# Shaping a nanobody against a histidine phosphatase

The target is a histidine phosphatase family protein from Bacillota, and the sequence used here may represent one domain of it. The site considered is a surface of helices and loops that mixes charged, polar and nonpolar side chains.

Target sequence: MKIYLIRHGETDWNRQGRFQGREDIALNENGLLQAKRCAAALSNDRFEAVITSPLVRARRTGEIIAEHLGINKLIVEEGITERDFSKVSGLTPFEREAFYASGEKDDKEPWEKLCDRMLESMYKYAKQFSKEDIIMVSHGASINSVLSVISSGKTGTGKIILKNTCINIIHFEHGKFRLGEYNLTSEEYIALKQGMNIG

Starting nanobody: QLQLVESGGGLVQAGGSLRLSCTASGSSNLMGWFRQGPGKEREFVASINWDSSYIYYVDSVKGRFTISRDNAKNTLYLQMNSLKSEDTAVYYCAAVNADDTLDVFHWGKGTRVTVSS

This is the structural model for those sequences.
């Protein structure tokens, strides 16, 4: 079975470069359009369920996808919430630079804890839906942590910037995750599924 | 490494105008201007995202300074009007590529602006 791990659509804080973390920022107009395009790109595939982070940007992205695909099983999963950025939540890159230059210690969620809760959630649903593909809608830092662990550090955290509504295909085989194609735009996914011009 | 080169600084009388330019060796999603006055810490002036849809100014320059960019030339601009002696500083171009887990900052060497009264 496969997990389609999808980053939520764009928010105004994405455009500002602000860390969002646990702040409940909604999709902007472009983010809604991105979610609709992502849903359309997936329309020829079958999925048993859509699992989302509880944060509105991820939940709304998942709802748009589920509605477009006619998927009735929508599950909210706390374990795939974004990294808690604590004191640097809401800060722009320039404000974060000033924060760290002051010598003030941040208390954001430890990276290892982020990895553990993301993978635990993914294992739970991969076992529950062992014969069917599923969609999981989550966030930039949370998805990158998974990519890092599954790829043994070849990609993910500190190495790539994930696109809004990017699709990351993760295989679950013999109790283990394997990274397939990742950071795909909706257009790149359509081209991959047509199988004619990707290779 | 992304390279940033500022130009357009100089001596100008109060009330005058200058236009600063910053040419980048590649593209960046978020760019901005900082300045450092004599005996002061470096401070934020203005920022602009890749398609110019989000622009922000520090209050002290609102209405007097205009930030813009030309992505075809990888060039950032700061039009400074109604200059005051308080605007005297070294002006730095900055570019940042950022996500929820990574900020990669690039800084220019700066261009000096002196506003005489």
């Amino acid at each position: 079975m496969k997990i389609y791990l999808i980053r939520h659509g764009e928010t105004d804080w994405n455009r500002q470069g602000r860390f969002q973390g646990r702040e409940d920022i909604a999709l902007n107009e472009n983010g809604l359009l991105q979610a609709k395009r992502c849903a359309a790109a997936l329309s020829n595939d079958r999925f048993e369920a859509v699992i989302t982070s509880p944060l509105v940007r991820a939940r709304r992205t998942g709802e748009i996808i589920a509605e477009h695909l006619g998927i009735n099983k929508l599950i909210v999963e706390e374990g795939i919430t974004e990294r808690d950025f604590s004191k640097v939540s809401g800060l722009t890159p320039f404000e974060r630079e000033a924060f760290y230059a002051s010598g003030e210690k941040d208390d954001k969620e430890p990276w290892e804890k982020l990895c553990d809760r993301m993978l635990e959630s993914m294992y739970k649903y991969a076992k529950q839906f062992s014969k069917e593909d599923i969609i999981m809608v989550s966030h930039g830092a949370s998805i990158n942590s998974v990519l890092s662990v599954i790829s043994s550090g070849k990609t993910g955290t500190g190495k790539i910037i994930l696109k809004n509504t990017c699709i990351n295909i993760i295989h679950f085989e013999h109790g283990k995750f394997r990274l397939g194609e990742y950071n795909l735009t909706s257009e790149e996914y359509i081209a991959l599924k047509q199988g004619m011009n990707i290779g | 490494q992304l390279q940033l080169v500022e130009s357009g600084g100089g001596l100008v009388q109060a009330g005058g105008s200058l236009r600063l330019s910053c040419t980048a060796s590649g593209s960046s999603n978020l760019m901005g201007w900082f300045r450092q006055g004599p005996g002061k810490e470096r401070e934020f002036v203005a920022s602009i995202n890749w398609d110019s849809s989000y622009i922000y100014y520090v209050d002290s320059v609102k209405g007097r300074f205009t930030i813009s960019r030309d992505n075809a030339k990888n060039t950032l601009y700061l039009q400074m009007n109604s200059l005051k002696s308080e605007d005297t500083a070294v002006y730095y171009c900055a570019a940042v590529n950022a996500d929820d887990t990574l900020d990669v900052f690039h800084w220019g060497k700066g261009t000096r602006v002196t506003v005489s009264s």

Residues are numbered sequentially along each chain, not by an antibody scheme. All structures, and the effect of every substitution, are inferred from computer predictions rather than measured. Each design is made from, and compared with, the parent sequence, meaning the best one so far.

## CDR3 and CDR2

The first design changes Phe105 to Tyr, adding a hydroxyl to a ring late in CDR3, the binder's third antigen-binding loop. The model cannot place the starting nanobody reliably on the target, so the partners of its residues are unknown. The substitution is computed to be unfavorable. The variant's placement is also uncertain, leaving no structural explanation.

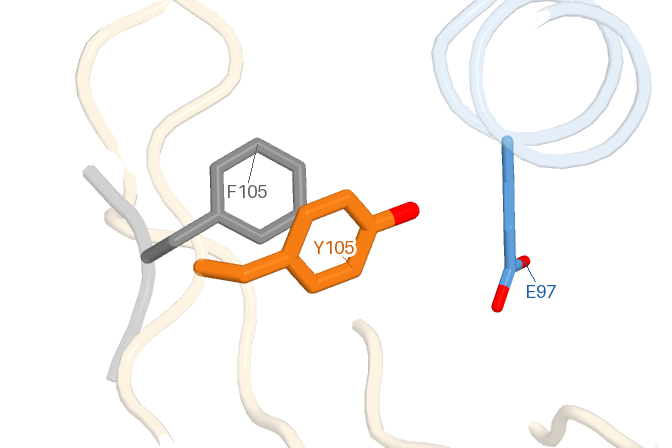
Phe105 to Tyr near target Glu97, with the old binder laid onto the new pose, the old side chain gray, the new one orange and target residues blue. The close-ups each come from a single predicted structure, whose polar contacts are dashed; some don't hold up in repeat predictions, and the text doesn't count them.

Changing Asp100 to Tyr replaces a small acid in the middle of CDR3 with a large, neutral ring. By the model, this design is less likely to bind. It too lacks a dependable pose, and the aspartate stays.

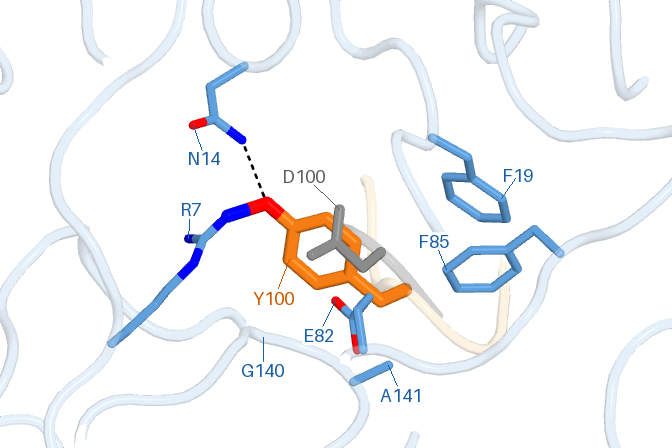
Asp100 to Tyr, with target residues including Phe19, Glu82, Phe85 and Ala141.

In CDR2, Asp51 to Gly removes a negative charge and frees the backbone. A weaker binder is expected. Either effect could be responsible, but there are no trustworthy contacts to distinguish them.

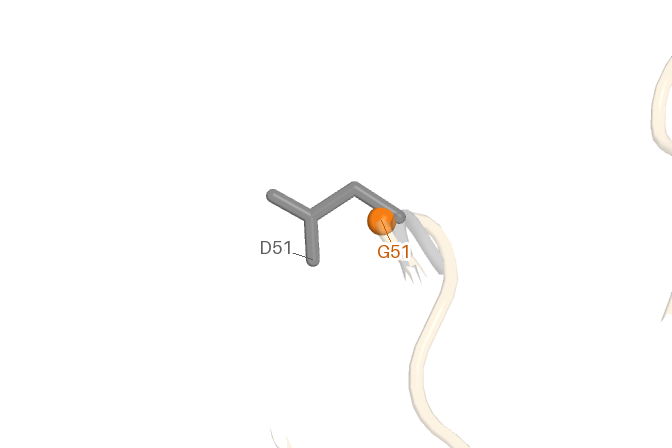
Asp51 to Gly, with the old binder laid onto the new pose and no target residue close enough to draw.

The next design combines Asp51 to Tyr with Asp99 to His, trading an acid for a ring in both CDR2 and CDR3. The pair is computed to be unfavorable. The binder's position remains unresolved, and neither substitution can be blamed alone.

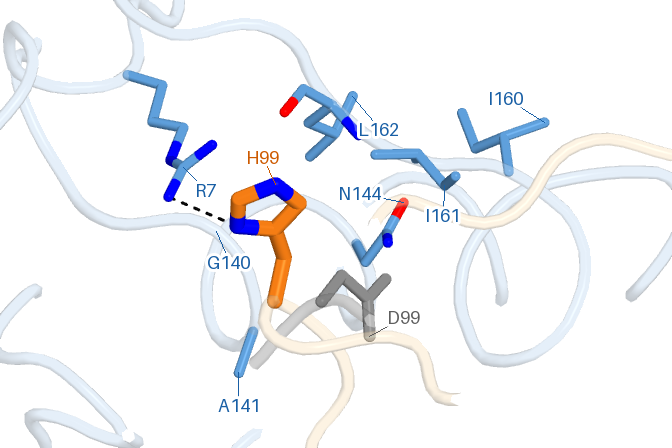
Asp99 to His, with target residues including Ala141, Asn144 and Ile161.

Asp99 to Leu and Asp100 to His together remove adjacent negative charges from CDR3. The model rates this design less likely to bind, again without a pose that could explain why. The starting nanobody is still the parent sequence.

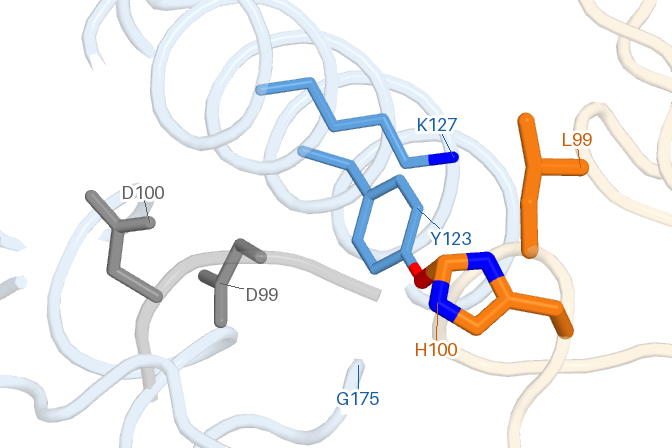
Asp99 to Leu and Asp100 to His near target Tyr123, Lys127 and Gly175, with the old binder laid onto the new pose.

Ala98 to Pro puts a backbone-restricting ring into CDR3, where the alanine has no assignable partners. This substitution is computed to be favorable and joins the parent sequence. The binder now takes a defined position, with Pro98 against target Gly17 and Pro93. Proline may hold the loop in a shape suited to the site while supplying a little nonpolar surface.

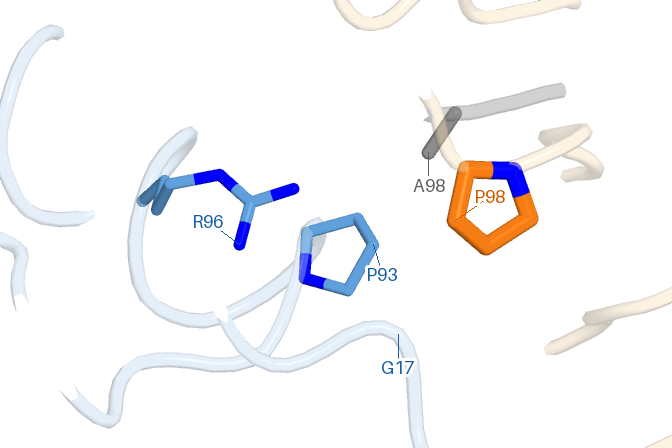
Ala98 to Pro, with target Gly17, Pro93 and Arg96.

## Around target Pro93, Phe94 and Arg96

Binder Asp103, in CDR3, rests against target Pro93 and forms a salt bridge with target Arg96. Changing Asp103 to Met makes the design far less likely to bind, by the model. The defined pose is lost, plausibly because an uncharged methionine cannot replace the attraction between carboxylate and arginine.

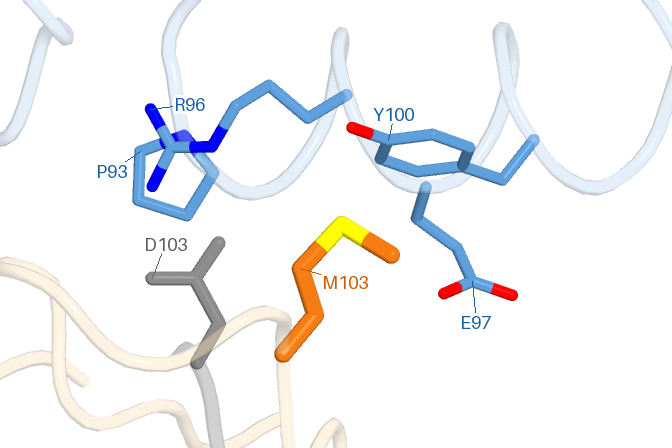
Asp103 to Met, with target Pro93, Arg96, Glu97 and Tyr100.

Asp103 to Asn alters the same salt-bridging residue, keeping its size and polarity but removing its charge. This design is expected to be a weaker binder, and it cannot be placed reliably either. Since the amide so closely resembles the acid in shape, the charge itself appears to matter. Asp103 is retained.

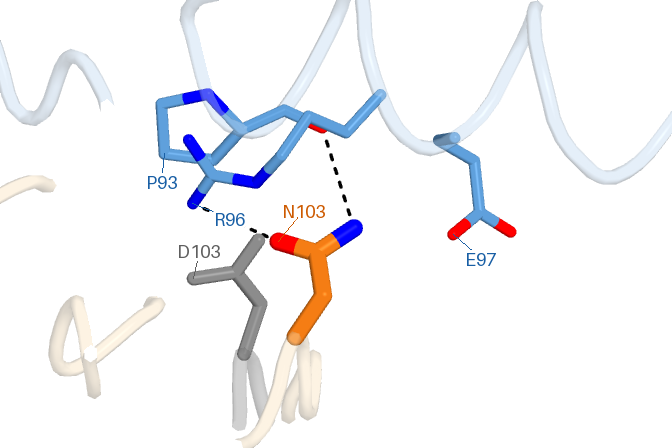
Asp103 to Asn, with target Pro93, Arg96 and Glu97.

On the strands flanking CDR2, binder Ser47 touches target Phe94, and binder Tyr56 hydrogen-bonds to target Gln16. Changing Ser47 to Thr together with Tyr56 to Gln is computed to be unfavorable, and no dependable pose remains. The extra methyl might crowd the target's ring, or glutamine might miss the hydrogen bond, but the two effects cannot be separated.

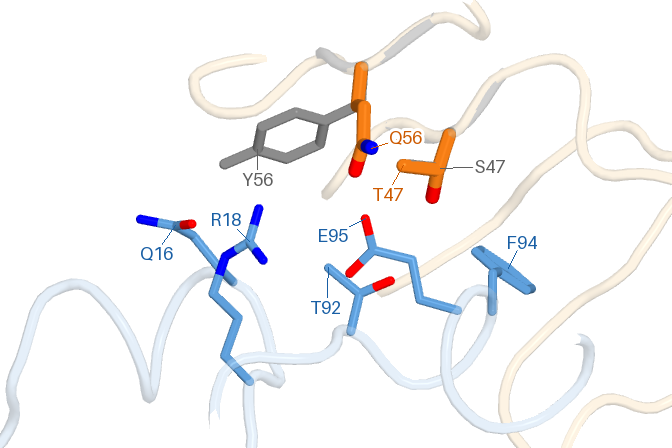
Ser47 to Thr and Tyr56 to Gln near target residues including Gln16 and Phe94, with the variant laid onto the earlier design's pose.

## CDR1 and its CDR3 neighbors

Binder Leu30, in CDR1, lies against target Pro93 and Phe94. With Leu30 to Phe, a much stronger binder is expected, and this design becomes the parent sequence. The ring reaches target Arg15, Gln16 and Gly17 while still touching Phe94, and binder Trp50 gains contact with target Arg15.

CDR3 adjusts too: its Pro98 leaves target Gly17, its Thr101 leaves target Ala141, and its Asp100 is no longer near the like charge of target Glu82. The likeliest benefit is that a broad, flat ring spans two segments of the target, although reduced repulsion may contribute.

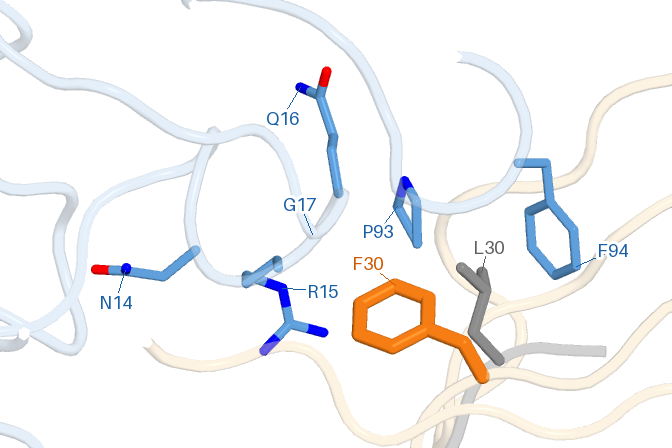
Leu30 to Phe, with target Asn14 through Gly17, Pro93 and Phe94.

The adjacent binder residue, Met31, only grazes target Phe94. Changing Met31 to Tyr leaves predicted binding about the same, and methionine is kept. Tyrosine also just brushes that ring, although binder Val96 now meets it. Position 31 seems too peripheral for added bulk to count.

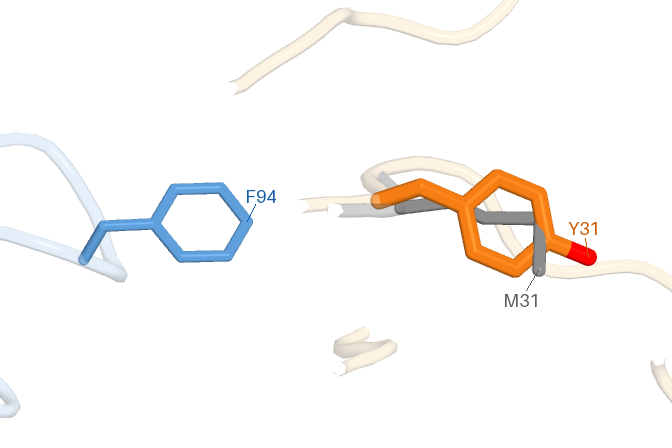
Met31 to Tyr, with target Phe94.

Near the start of CDR3, binder Val96 sits against target Pro93. Val96 to Tyr is computed to be strongly unfavorable. Tyrosine keeps that contact and adds a hydrogen bond to target Arg96, but binder Phe30 loses target Phe94. The larger side chain probably disturbs the surrounding packing, at a cost that a new hydrogen bond does not repay.

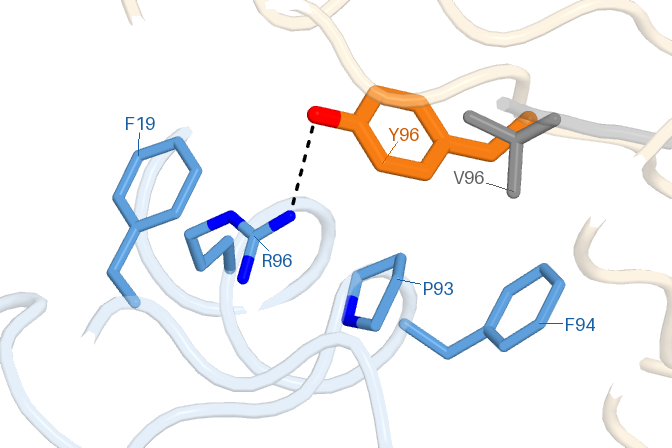
Val96 to Tyr, with target Phe19, Pro93, Phe94 and Arg96.

Binder Phe105 now contacts target Pro93, Phe94 and Glu97. Phe105 to Leu is computed to be roughly neutral and is not carried forward. Leucine gives up Pro93 but keeps the other partners, while binder Val96 gains target Phe94. These changes may offset each other, suggesting that an aromatic ring is not essential here.

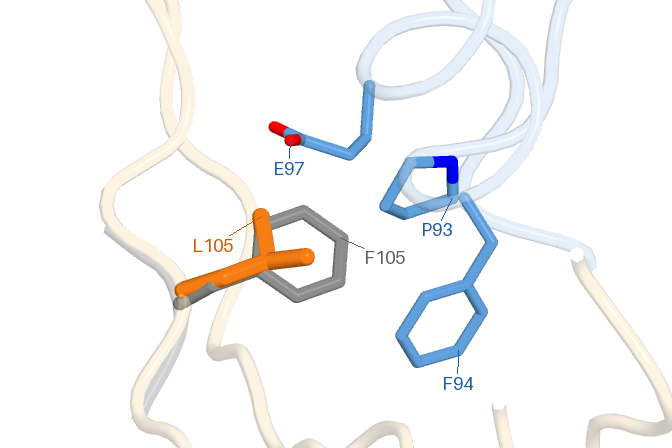
Phe105 to Leu, with target Pro93, Phe94 and Glu97.

## The middle of CDR3

Thr101 to Ser and Leu102 to Gly shorten two neighboring binder side chains. The threonine makes only glancing contact with target Phe19, Arg83, Lys108 and Thr157, and the leucine has no consistent partner. By the model, the design is more likely to bind, so both substitutions enter the parent sequence.

Ser101 lightly touches target Thr157 and Gly158, Gly102 still has no regular partner, and binder Asp100 gains contact with target Phe85. A slimmer, more flexible loop may settle better onto the surface, though neither substitution can be credited alone.

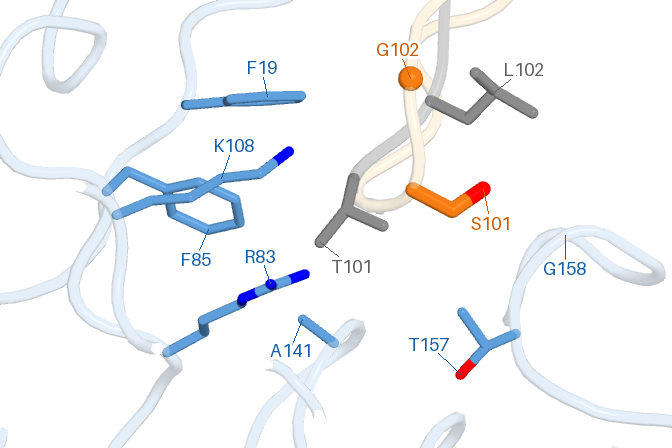
Thr101 to Ser and Leu102 to Gly, with target residues including Phe19, Phe85, Thr157 and Gly158.

## Nonpolar side chains facing target Pro93

In this parent sequence, binder Phe30 touches target Arg15, Gln16, Gly17, Pro93 and Phe94. Changing Phe30 to Leu restores the starting residue, and a much weaker binder is expected. Leucine holds only Pro93 and Phe94. Binder Asp100 gains a hydrogen bond to the backbone of target Ala141, and binder Asp103 meets target Pro93, but these do not compensate. The reversal supports the inference that phenylalanine's value lies in bridging both segments.

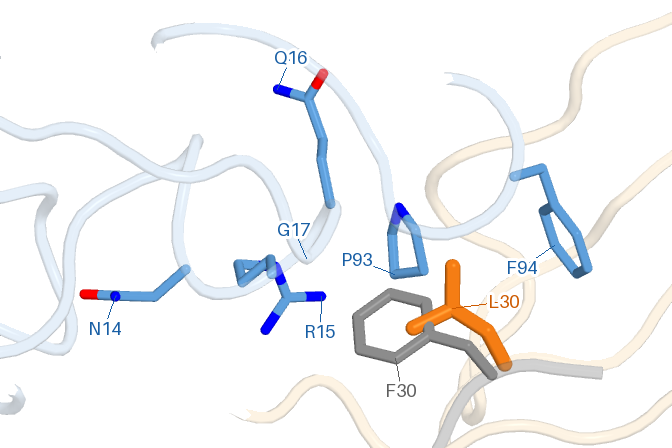
Phe30 to Leu, with target Asn14 through Gly17, Pro93 and Phe94.

Val96 to Tyr comes up again, now in the slimmer CDR3, where the valine still touches target Pro93. The model finds this design far less likely to bind. Tyrosine keeps the proline contact, but binder Phe30 and Ser47 both lose target Phe94, and binder Asp100 loses target Phe85. Similar results in two backgrounds suggest that there is too little room for this ring.

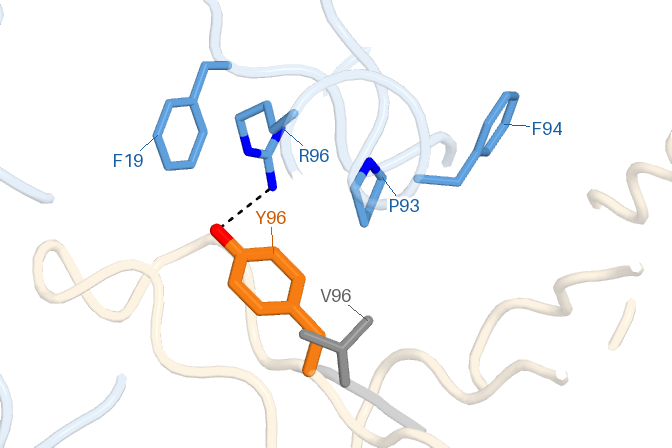
Val96 to Tyr, with target Phe19, Pro93, Phe94 and Arg96.

## The aspartates of CDR3

Asp103 to Ile puts a branched hydrocarbon in place of the binder's salt bridge to target Arg96. The computed effect is strongly unfavorable. Isoleucine lies against target Pro93 and Arg96, but nonpolar contact apparently cannot stand in for the charge pair.

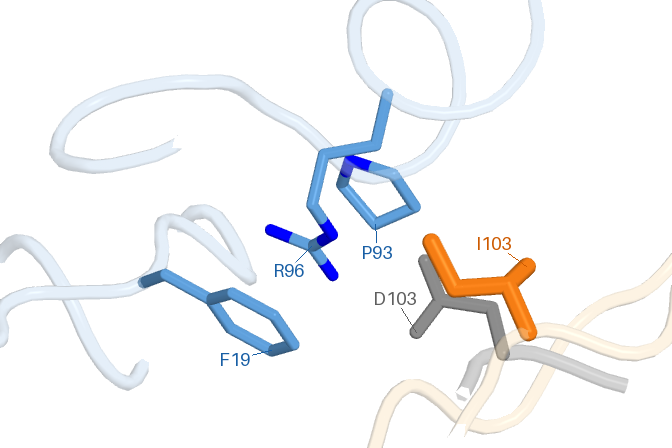
Asp103 to Ile, with target Phe19, Pro93 and Arg96.

Another design pairs Asp100 to Pro with Asp103 to Asn. In the parent sequence, Asp100 rests on target Phe85 and Ala141, while Asp103 pairs with target Arg96. The result is expected to be a much weaker binder. Proline keeps the same partners, and asparagine reduces the salt bridge to a hydrogen bond. Losing that charge is a likely cause, given the earlier result for Asn103 alone, but proline may carry its own cost.

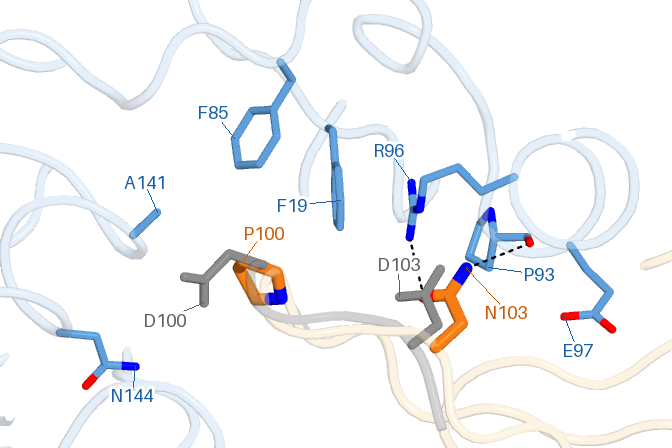
Asp100 to Pro and Asp103 to Asn, with target residues including Phe85, Arg96 and Ala141.

## The whole interface

The best design overall carries Leu30 to Phe, Ala98 to Pro, Thr101 to Ser and Leu102 to Gly. By the model, it is far more likely to bind than the starting nanobody, and its interface is predicted with confidence.

Final sequence: QLQLVESGGGLVQAGGSLRLSCTASGSSNFMGWFRQGPGKEREFVASINWDSSYIYYVDSVKGRFTISRDNAKNTLYLQMNSLKSEDTAVYYCAAVNPDDSGDVFHWGKGTRVTVSS

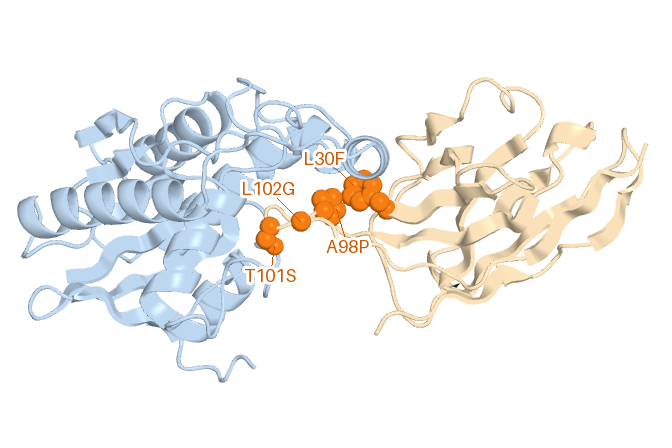
The final complex, with the target pale blue, the binder pale orange and side chains that differ from the start as orange spheres.

The predictions favor a binder that covers target Pro93 and Phe94 with closely fitting, mostly nonpolar side chains. Phenylalanine at binder position 30 links this patch to target Arg15 through Gly17. Position 96 suits a compact valine, and position 105 accepts phenylalanine or leucine. Binder Phe34, Phe44 and Ser47 complete the packing around target Phe94.

Around this center, the model favors complementary charge, most clearly an aspartate at binder position 103 facing target Arg96. The final model also pairs binder Asp51 with target Arg15 and binder Arg42 with target Glu97, although Arg42 is never varied. Binder Asn49, Trp50, Ser53 and Tyr54 add hydrogen bonds and packing around target Arg15.

In CDR3, the predictions favor proline at 98 and small residues at 101 and 102 taken together, with Asp100 resting on target Phe85 and Ala141. They disfavor neutralizing binder position 103, crowding position 96 with tyrosine, or shrinking position 30 to leucine, even when such a substitution brings new contacts of its own.